# A helical minibinder against a Synergistaceae endonuclease

The target was an endonuclease from a Synergistaceae bacterium, possibly a single domain of it: MLVGIDPGREKFGWAFVKKDGSLLLSGVTPLPEFNEWLDAIGSGETSGFENWVFEGKDDELFLPPVEKILLGEGTGMKKVADILRIKNMPFDAVSETYSTLRARKLYWALHPPRGLGRLVPLSFRVPPRPIDDLAAWRLVLDFLGLFGED

The starting design was a 93-residue minibinder: MSKEIKEEIEKLLSKLSDEELEEFVNEYPEEVEDFLKAVLKEYGSPKKAKEEVYEFLGEFIETNGEIDLNDPDIRKLFLMMKTILRRLDELEQ

Backbone model:
């Protein structure tokens, strides 16, 4: 599987993505818990993820082996990159130019608005939760060339 | 929609001053006009369009729980909705 990481100041978004671009699981985790999260993906177990998951079904899920980690260039990148290097886990750093609007597009594709919400311009259409996980998913989709349109 | 939600909508909208609305319209003039036209086209009348704005805001409050108007994205959304409500009121006269 491919792993996207969108690091922030206090938290990071993450996405587990199949080679075809489909989402296995995604969520948002406090940055101090990054080592716990990282150990879990090494073991393939998701039993501790329930408080972090926003998309996908984590019950009875065993993660496929990690083939590539894509790390977004964000505020928390240095801390995450340092830990990955210490653990000898290779990663590709990718541009931080992915906008909040691209992550919003993914949110509303997964959760289509209804009524007047359909008419609200995307830049004004506020998702009801953090979408750092969808920003991480977008990193993987762009790497795969599946959401190249912008 | 419940009477409690409608009262919360009015409370939140009352926190947005006329000066701030004027600044918002000056910053986003085309977005305001485009959204107003889209809402009128979709719902056919100012009265129906206003009802749909209130339904949208009610659902937003129910989904998000406590609303923080200090969040710039949330404040921008509420400024747009209050602006549209005023424009729709003007069209009803």
């Amino acid at each position: 599987m491919l792993v996207g990481i969108d690091p922030g100041r206090e938290k990071f978004g993450w996405a587990f993505v199949k080679k075809d671009g489909s989402l296995l699981l995604s969520g948002v985790t406090p940055l101090p818990e990054f080592n716990e999260w990282l150990d879990a993906i090494g073991s393939g177990e998701t039993s501790g993820f329930e408080n972090w998951v926003f998309e996908g079904k984590d019950d009875e899920l065993f993660l496929p082996p990690v083939e590539k980690i894509l790390l977004g260039e964000g505020t928390g990148m240095k801390k995450v990159a340092d830990i990955l290097r210490i653990k000898n886990m290779p990663f590709d750093a990718v541009s931080e130019t992915y906008s909040t609007l691209r992550a919003r597009k993914l949110y509303w594709a997964l959760h289509p608005p209804r009524g007047l919400g359909r008419l609200v311009p995307l830049s004004f259409r506020v998702p009801p939760r953090p979408i750092d996980d969808l920003a991480a998913w977008r990193l993987v989709l762009d790497f795969l060339g599946l959401f190249g349109e912008d | 929609m419940s009477k409690e939600i409608k009262e919360e909508i009015e409370k939140l909208l009352s926190k947005l001053s006329d000066e701030e609305l004027e600044e918002f319209v000056n910053e986003y003039p085309e977005e305001v006009e485009d959204f107003l036209k889209a809402v009128l086209k979709e719902y056919g009348s100012p009265k129906k369009a206003k009802e749909e704005v209130y339904e949208f805001l009610g659902e937003f409050i129910e989904t998000n729980g406590e609303i923080d108007l200090n969040d710039p994205d949330i404040r921008k959304l509420f400024l747009m909705m209050k602006t549209i409500l005023r424009r729709l009121d003007e069209l009803e006269q």

The site was a largely hydrophobic stretch of helix and loop. Binder helices 3 and 4 gathered around the target's Leu116, Leu119 and Val120, while binder Phe24, Tyr28, Glu31, Lys76 and Met80 surrounded its Phe124. Helices 4 and 5 met the target loop carrying Val126 and Pro128, and target arginines, including Arg104 and Arg118, offered salt bridges. Every residue numbered above 100 below belongs to the target, and the rest to the binder.

All structures and outcomes here were computed, and none was measured at the bench. Each mutant was built from and compared with the best design so far, its parent.

## Around the target's Leu116 and Leu119

With V39T, Y43F, N64E and L77V made together, binding was predicted to be far poorer. Binder Phe43 still lay against target Leu116 but lacked the hydroxyl that had hydrogen-bonded to its backbone. Thr39 brought a polar group beside the same leucine, and Val77 offered Val126 a smaller side chain. Any of these may have outweighed Glu64's new hydrogen bond to the Arg129 backbone.

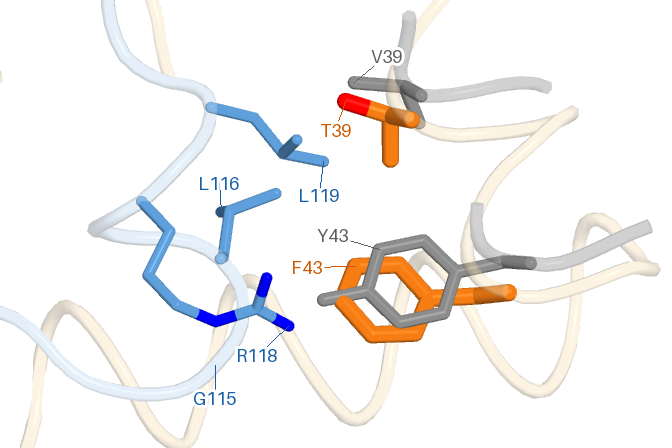
Y43F and V39T beside target Gly115, Leu116, Arg118 and Leu119, with old side chains gray, new ones orange and target residues blue. Only one of the repeated predictions is pictured each time, with dashes for its possible hydrogen bonds; the discussion ignores those that don't recur across predictions.

Computed binding strength for the Y28F, E42M, F60W and K76R mutant seemed level with the parent's, and the parent stayed. Binder Met42 gave up the salt bridge to Arg118 but still touched Leu119, while Trp60 and Arg76 gained hydrogen bonds to the backbones of Val126 and Ser123. Gains and losses may have cancelled, or each may have mattered little.

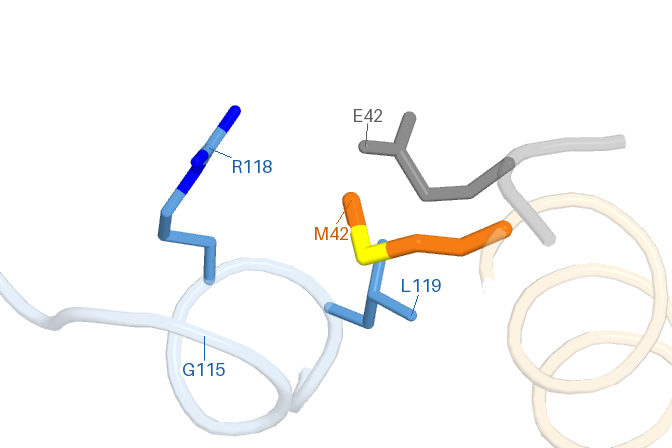
E42M beside target Gly115, Arg118 and Leu119.

For the A49F and F56I mutant, the predicted strength of binding shrank. The binder's Phe56 ring had spanned target Leu116, Gly117 and Val120, whereas isoleucine reached only Leu116. The salt bridge from Glu59 to Arg114 also disappeared. Phe49 added packing against Leu116, apparently too little to compensate.

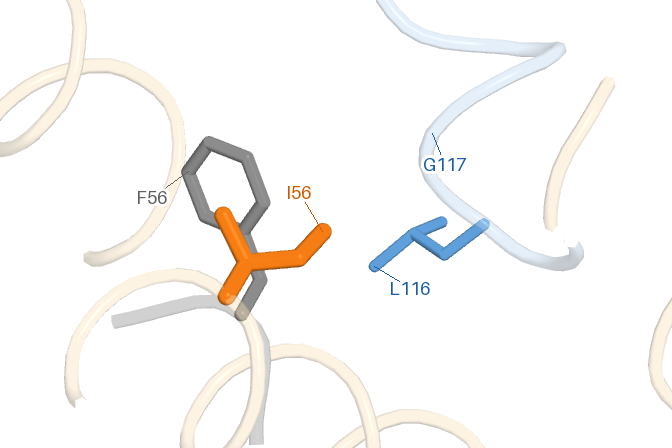
F56I near target Leu116 and Gly117, with the old binder laid onto the new pose.

The F35Y, E52D, K76R and M80F mutant showed greatly reduced binding in the prediction. It could not be placed reliably, so there were no new contacts to read. Binder Phe35 had sat among Leu116, Leu119, Val120 and Pro121, a nonpolar patch where an added hydroxyl might be unwelcome.

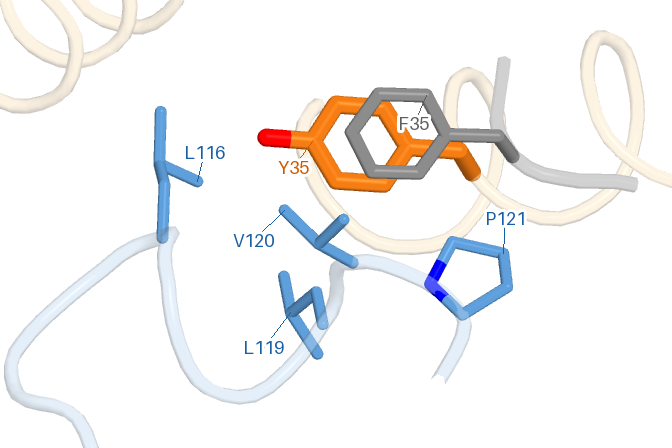
F35Y with target Leu116, Leu119, Val120 and Pro121.

As I read it, combining F35H, A38Y, E52I and D73V was a large loss for predicted binding. Again no dependable arrangement emerged. Histidine would make binder position 35 more polar, Tyr38 might crowd Leu119, and valine could not keep Asp73's salt bridge to Arg104.

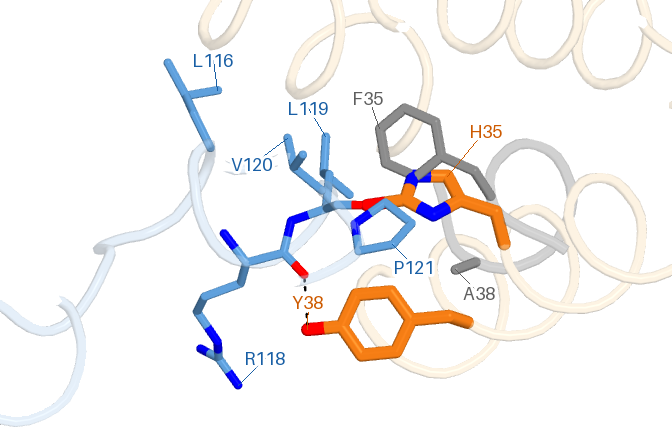
F35H and A38Y with target Leu116, Arg118, Leu119, Val120 and Pro121.

Once F56V, K76R, M80L and M81I were made, binding was expected to be much poorer. The modelled complex was too uncertain to interpret. I suspect that removing the binder's ring at 56, while exchanging flexible methionines for branched side chains, spoiled the fit around target Leu116 and Phe124.

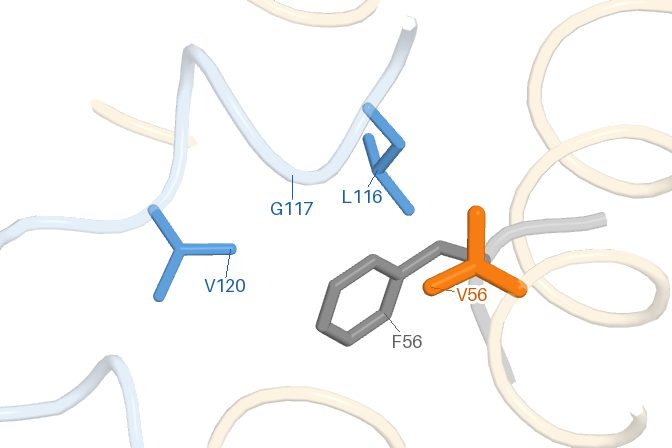
F56V with target Leu116, Gly117 and Val120.

Modelled binding for the E31F, F35I, E52V and I74L mutant seemed weaker than the parent's. Binder Ile35 retained only Pro121, and Val52 hardly reached Leu116, which also lost its packing with Val39 and Tyr43. New contacts from Phe31 to Pro121 and Leu74 to Val126 apparently did not repay that looser hold.

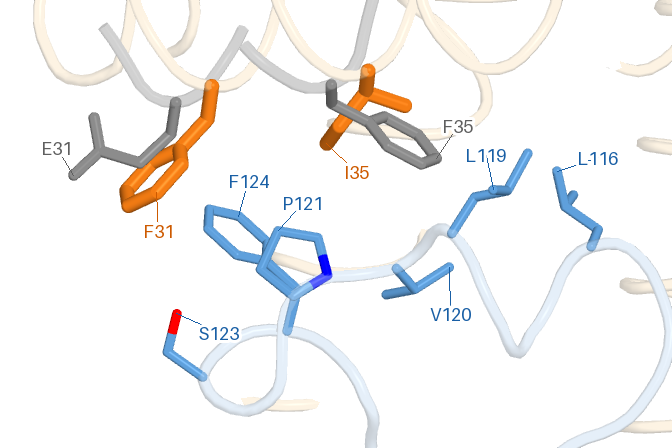
F35I and E31F among target Leu116, Leu119, Val120, Pro121, Ser123 and Phe124.

## The target loop from Val126 to Pro128

For the N64H and D73E mutant, the computed strength of binding grew, and it became the parent. Binder Asn64 had touched only Pro128. His64 lay along Val126, Pro127 and Pro128 and hydrogen-bonded to the Val126 backbone, although Thr63 lost its packing against Pro128. Glu73 preserved the Arg104 salt bridge. A flat, polar ring suits prolines and exposed backbone, so histidine seemed the likelier contributor, but neither substitution was tested alone.

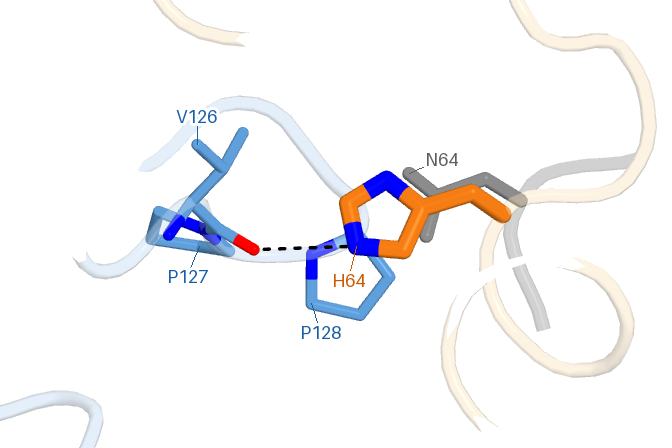
N64H beside target Val126, Pro127 and Pro128.

## The target's face from Leu116 to Phe124

The F35M and E42M mutant showed essentially unchanged predicted binding and was not kept. Binder Met35 still covered Leu116, Leu119 and Val120, suggesting that a flexible aliphatic chain could stand in for the ring. The Arg118 salt bridge again went without evident cost, perhaps offset by Ala38 and Val39 settling against Leu119.

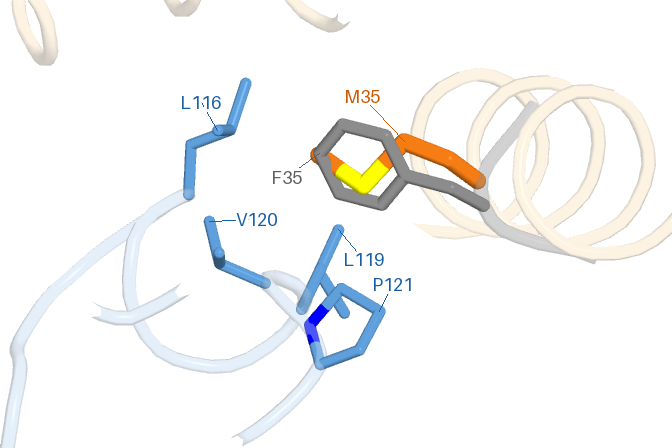
F35M with target Leu116, Leu119, Val120 and Pro121.

To my eye, E52R with F56S was a loss for modelled binding. Both new side chains touched target Leu116, but the small, polar serine no longer covered Gly117 and Val120, much as with isoleucine. Binder His64 also lost its hydrogen bond.

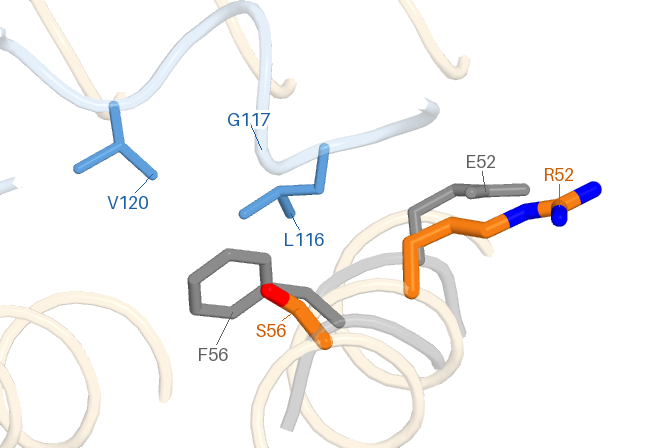
F56S and E52R beside target Leu116, Gly117 and Val120.

With L21V, F24L, D71N and I74M in place, binding was predicted to be comparable, so the parent stood. Binder Leu24 still met target Phe124, suggesting that this contact did not require a ring, and Met74 gained packing against Val126. Positions 21 and 71 had no consistent contact with the target before or after.

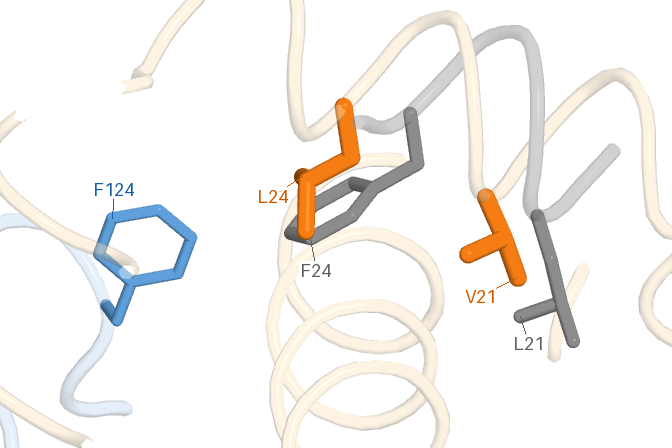
F24L and L21V with target Phe124.

Predicted binding strength for the F35L, K48R, F56Y and T63A mutant seemed higher than the parent's, and all four substitutions were carried forward. Binder Tyr56 preserved the ring's reach over Leu116, Gly117 and Val120. Ala63 and Phe60 closed onto Pro128, Ala38 onto Leu119 and Met81 onto Val120. Yet Leu35 touched only Leu119, Arg48 made no lasting contact, and His64 lost its hydrogen bond. The helices may have seated better overall, but the contacts singled out no cause.

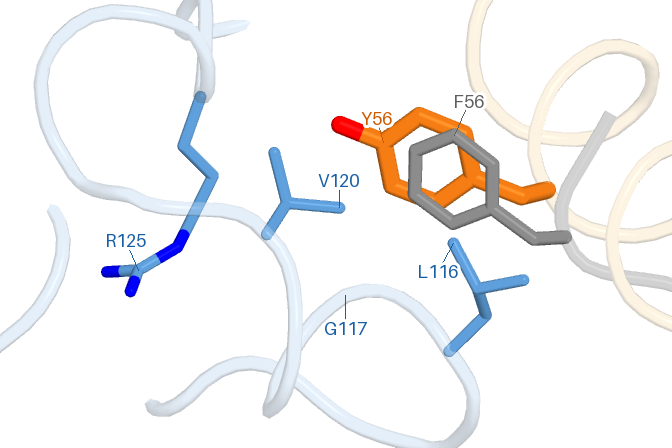
F56Y beside target Leu116, Gly117, Val120 and Arg125.

For the F24W, A49V, E52W and Y56W mutant, expected binding strength shrank sharply. No trustworthy pose was found. Every substitution added bulk, three of them around target Leu116, so overcrowding was a plausible explanation.

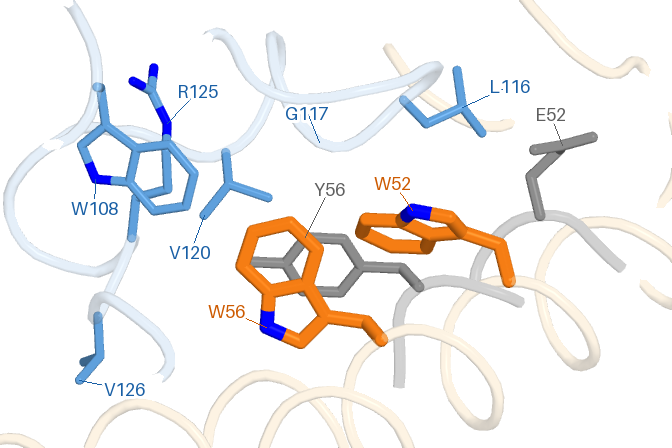
Y56W and E52W with target Trp108, Leu116, Gly117, Val120, Arg125 and Val126.

The E42D and M80V mutant showed about the same computed binding and was set aside. Though shorter, binder Asp42 kept both the Arg118 salt bridge and the Leu119 contact, and Val80 still reached Phe124. A hydrogen bond that the parent's Lys76 made to the Ser123 backbone was lost with little apparent consequence.

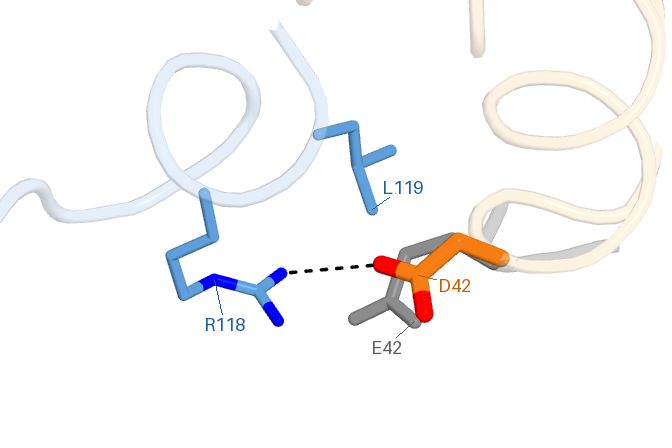
E42D beside target Arg118 and Leu119.

The way I saw it, Y56R with K76V was a heavy loss for predicted binding. Binder Arg56 held only Leu116 and put a charge where a ring had covered nonpolar surface, while Met81 came away from Leu116 and Val120. Val76 still touched Phe124 but could not hydrogen-bond to Ser123. Because that bond had just seemed dispensable, I suspected position 56 more.

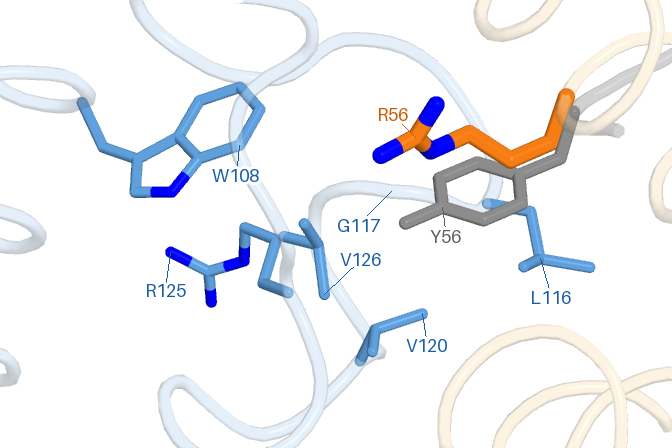
Y56R with target Trp108, Leu116, Gly117, Val120, Arg125 and Val126.

When L35Y and A38V were made, binding was expected to be poorer. Binder Tyr35 reached Val120 and Pro121 as well as Leu119, Val38 stayed against Leu119, and Phe60 lost Pro128. The contacts did not readily explain the decline, though the extra bulk or the hydroxyl may have disturbed how helix 3 sat.

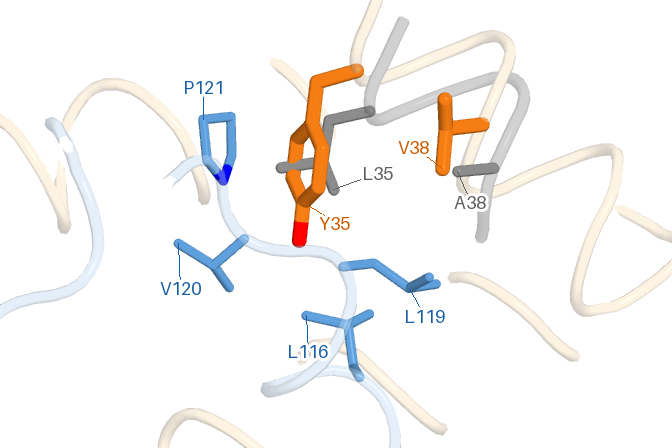
L35Y and A38V with target Leu116, Leu119, Val120 and Pro121.

## The whole interface

The best design overall carried F35L, K48R, F56Y, T63A, N64H and D73E. Its interface was modelled with confidence, and it was predicted to bind better than the starting design.

Its sequence was: MSKEIKEEIEKLLSKLSDEELEEFVNEYPEEVEDLLKAVLKEYGSPKRAKEEVYEYLGEFIEAHGEIDLNDPEIRKLFLMMKTILRRLDELEQ

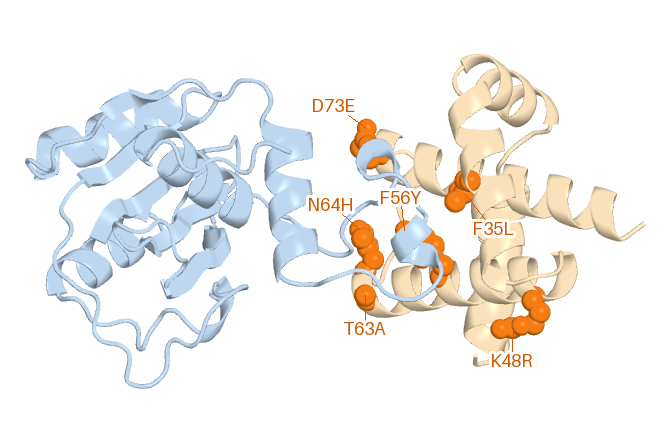
The final complex, with the target pale blue, the binder pale orange and side chains that differ from the start as orange spheres.

The predictions favored a close, mostly hydrophobic fit around target Leu116, Leu119 and Val120, supplied by binder positions 35, 38, 39, 43, 52, 53, 56 and 81. Position 56 did best with phenylalanine or tyrosine, and every mutant with a smaller residue, arginine or tryptophan there fell back. Position 35 accommodated leucine, methionine or phenylalanine, whereas mutants with isoleucine, histidine or tyrosine fared worse. Keeping Tyr43, with its backbone hydrogen bond, looked prudent. So did keeping Glu52, although it only ever changed alongside 35 or 56.

Along the target's Val126 to Pro128 loop, the favored binder offered a ring at 60, alanine at 63, histidine at 64 and leucine at 77, with an acid at 73 facing Arg104. Position 42 and the residues around target Phe124 were more forgiving, accepting several modest replacements. Since substitutions always came in groups, these preferences remain inferences. On the whole, the predictions favored keeping the Leu116 patch covered while avoiding added charge or much extra bulk around it.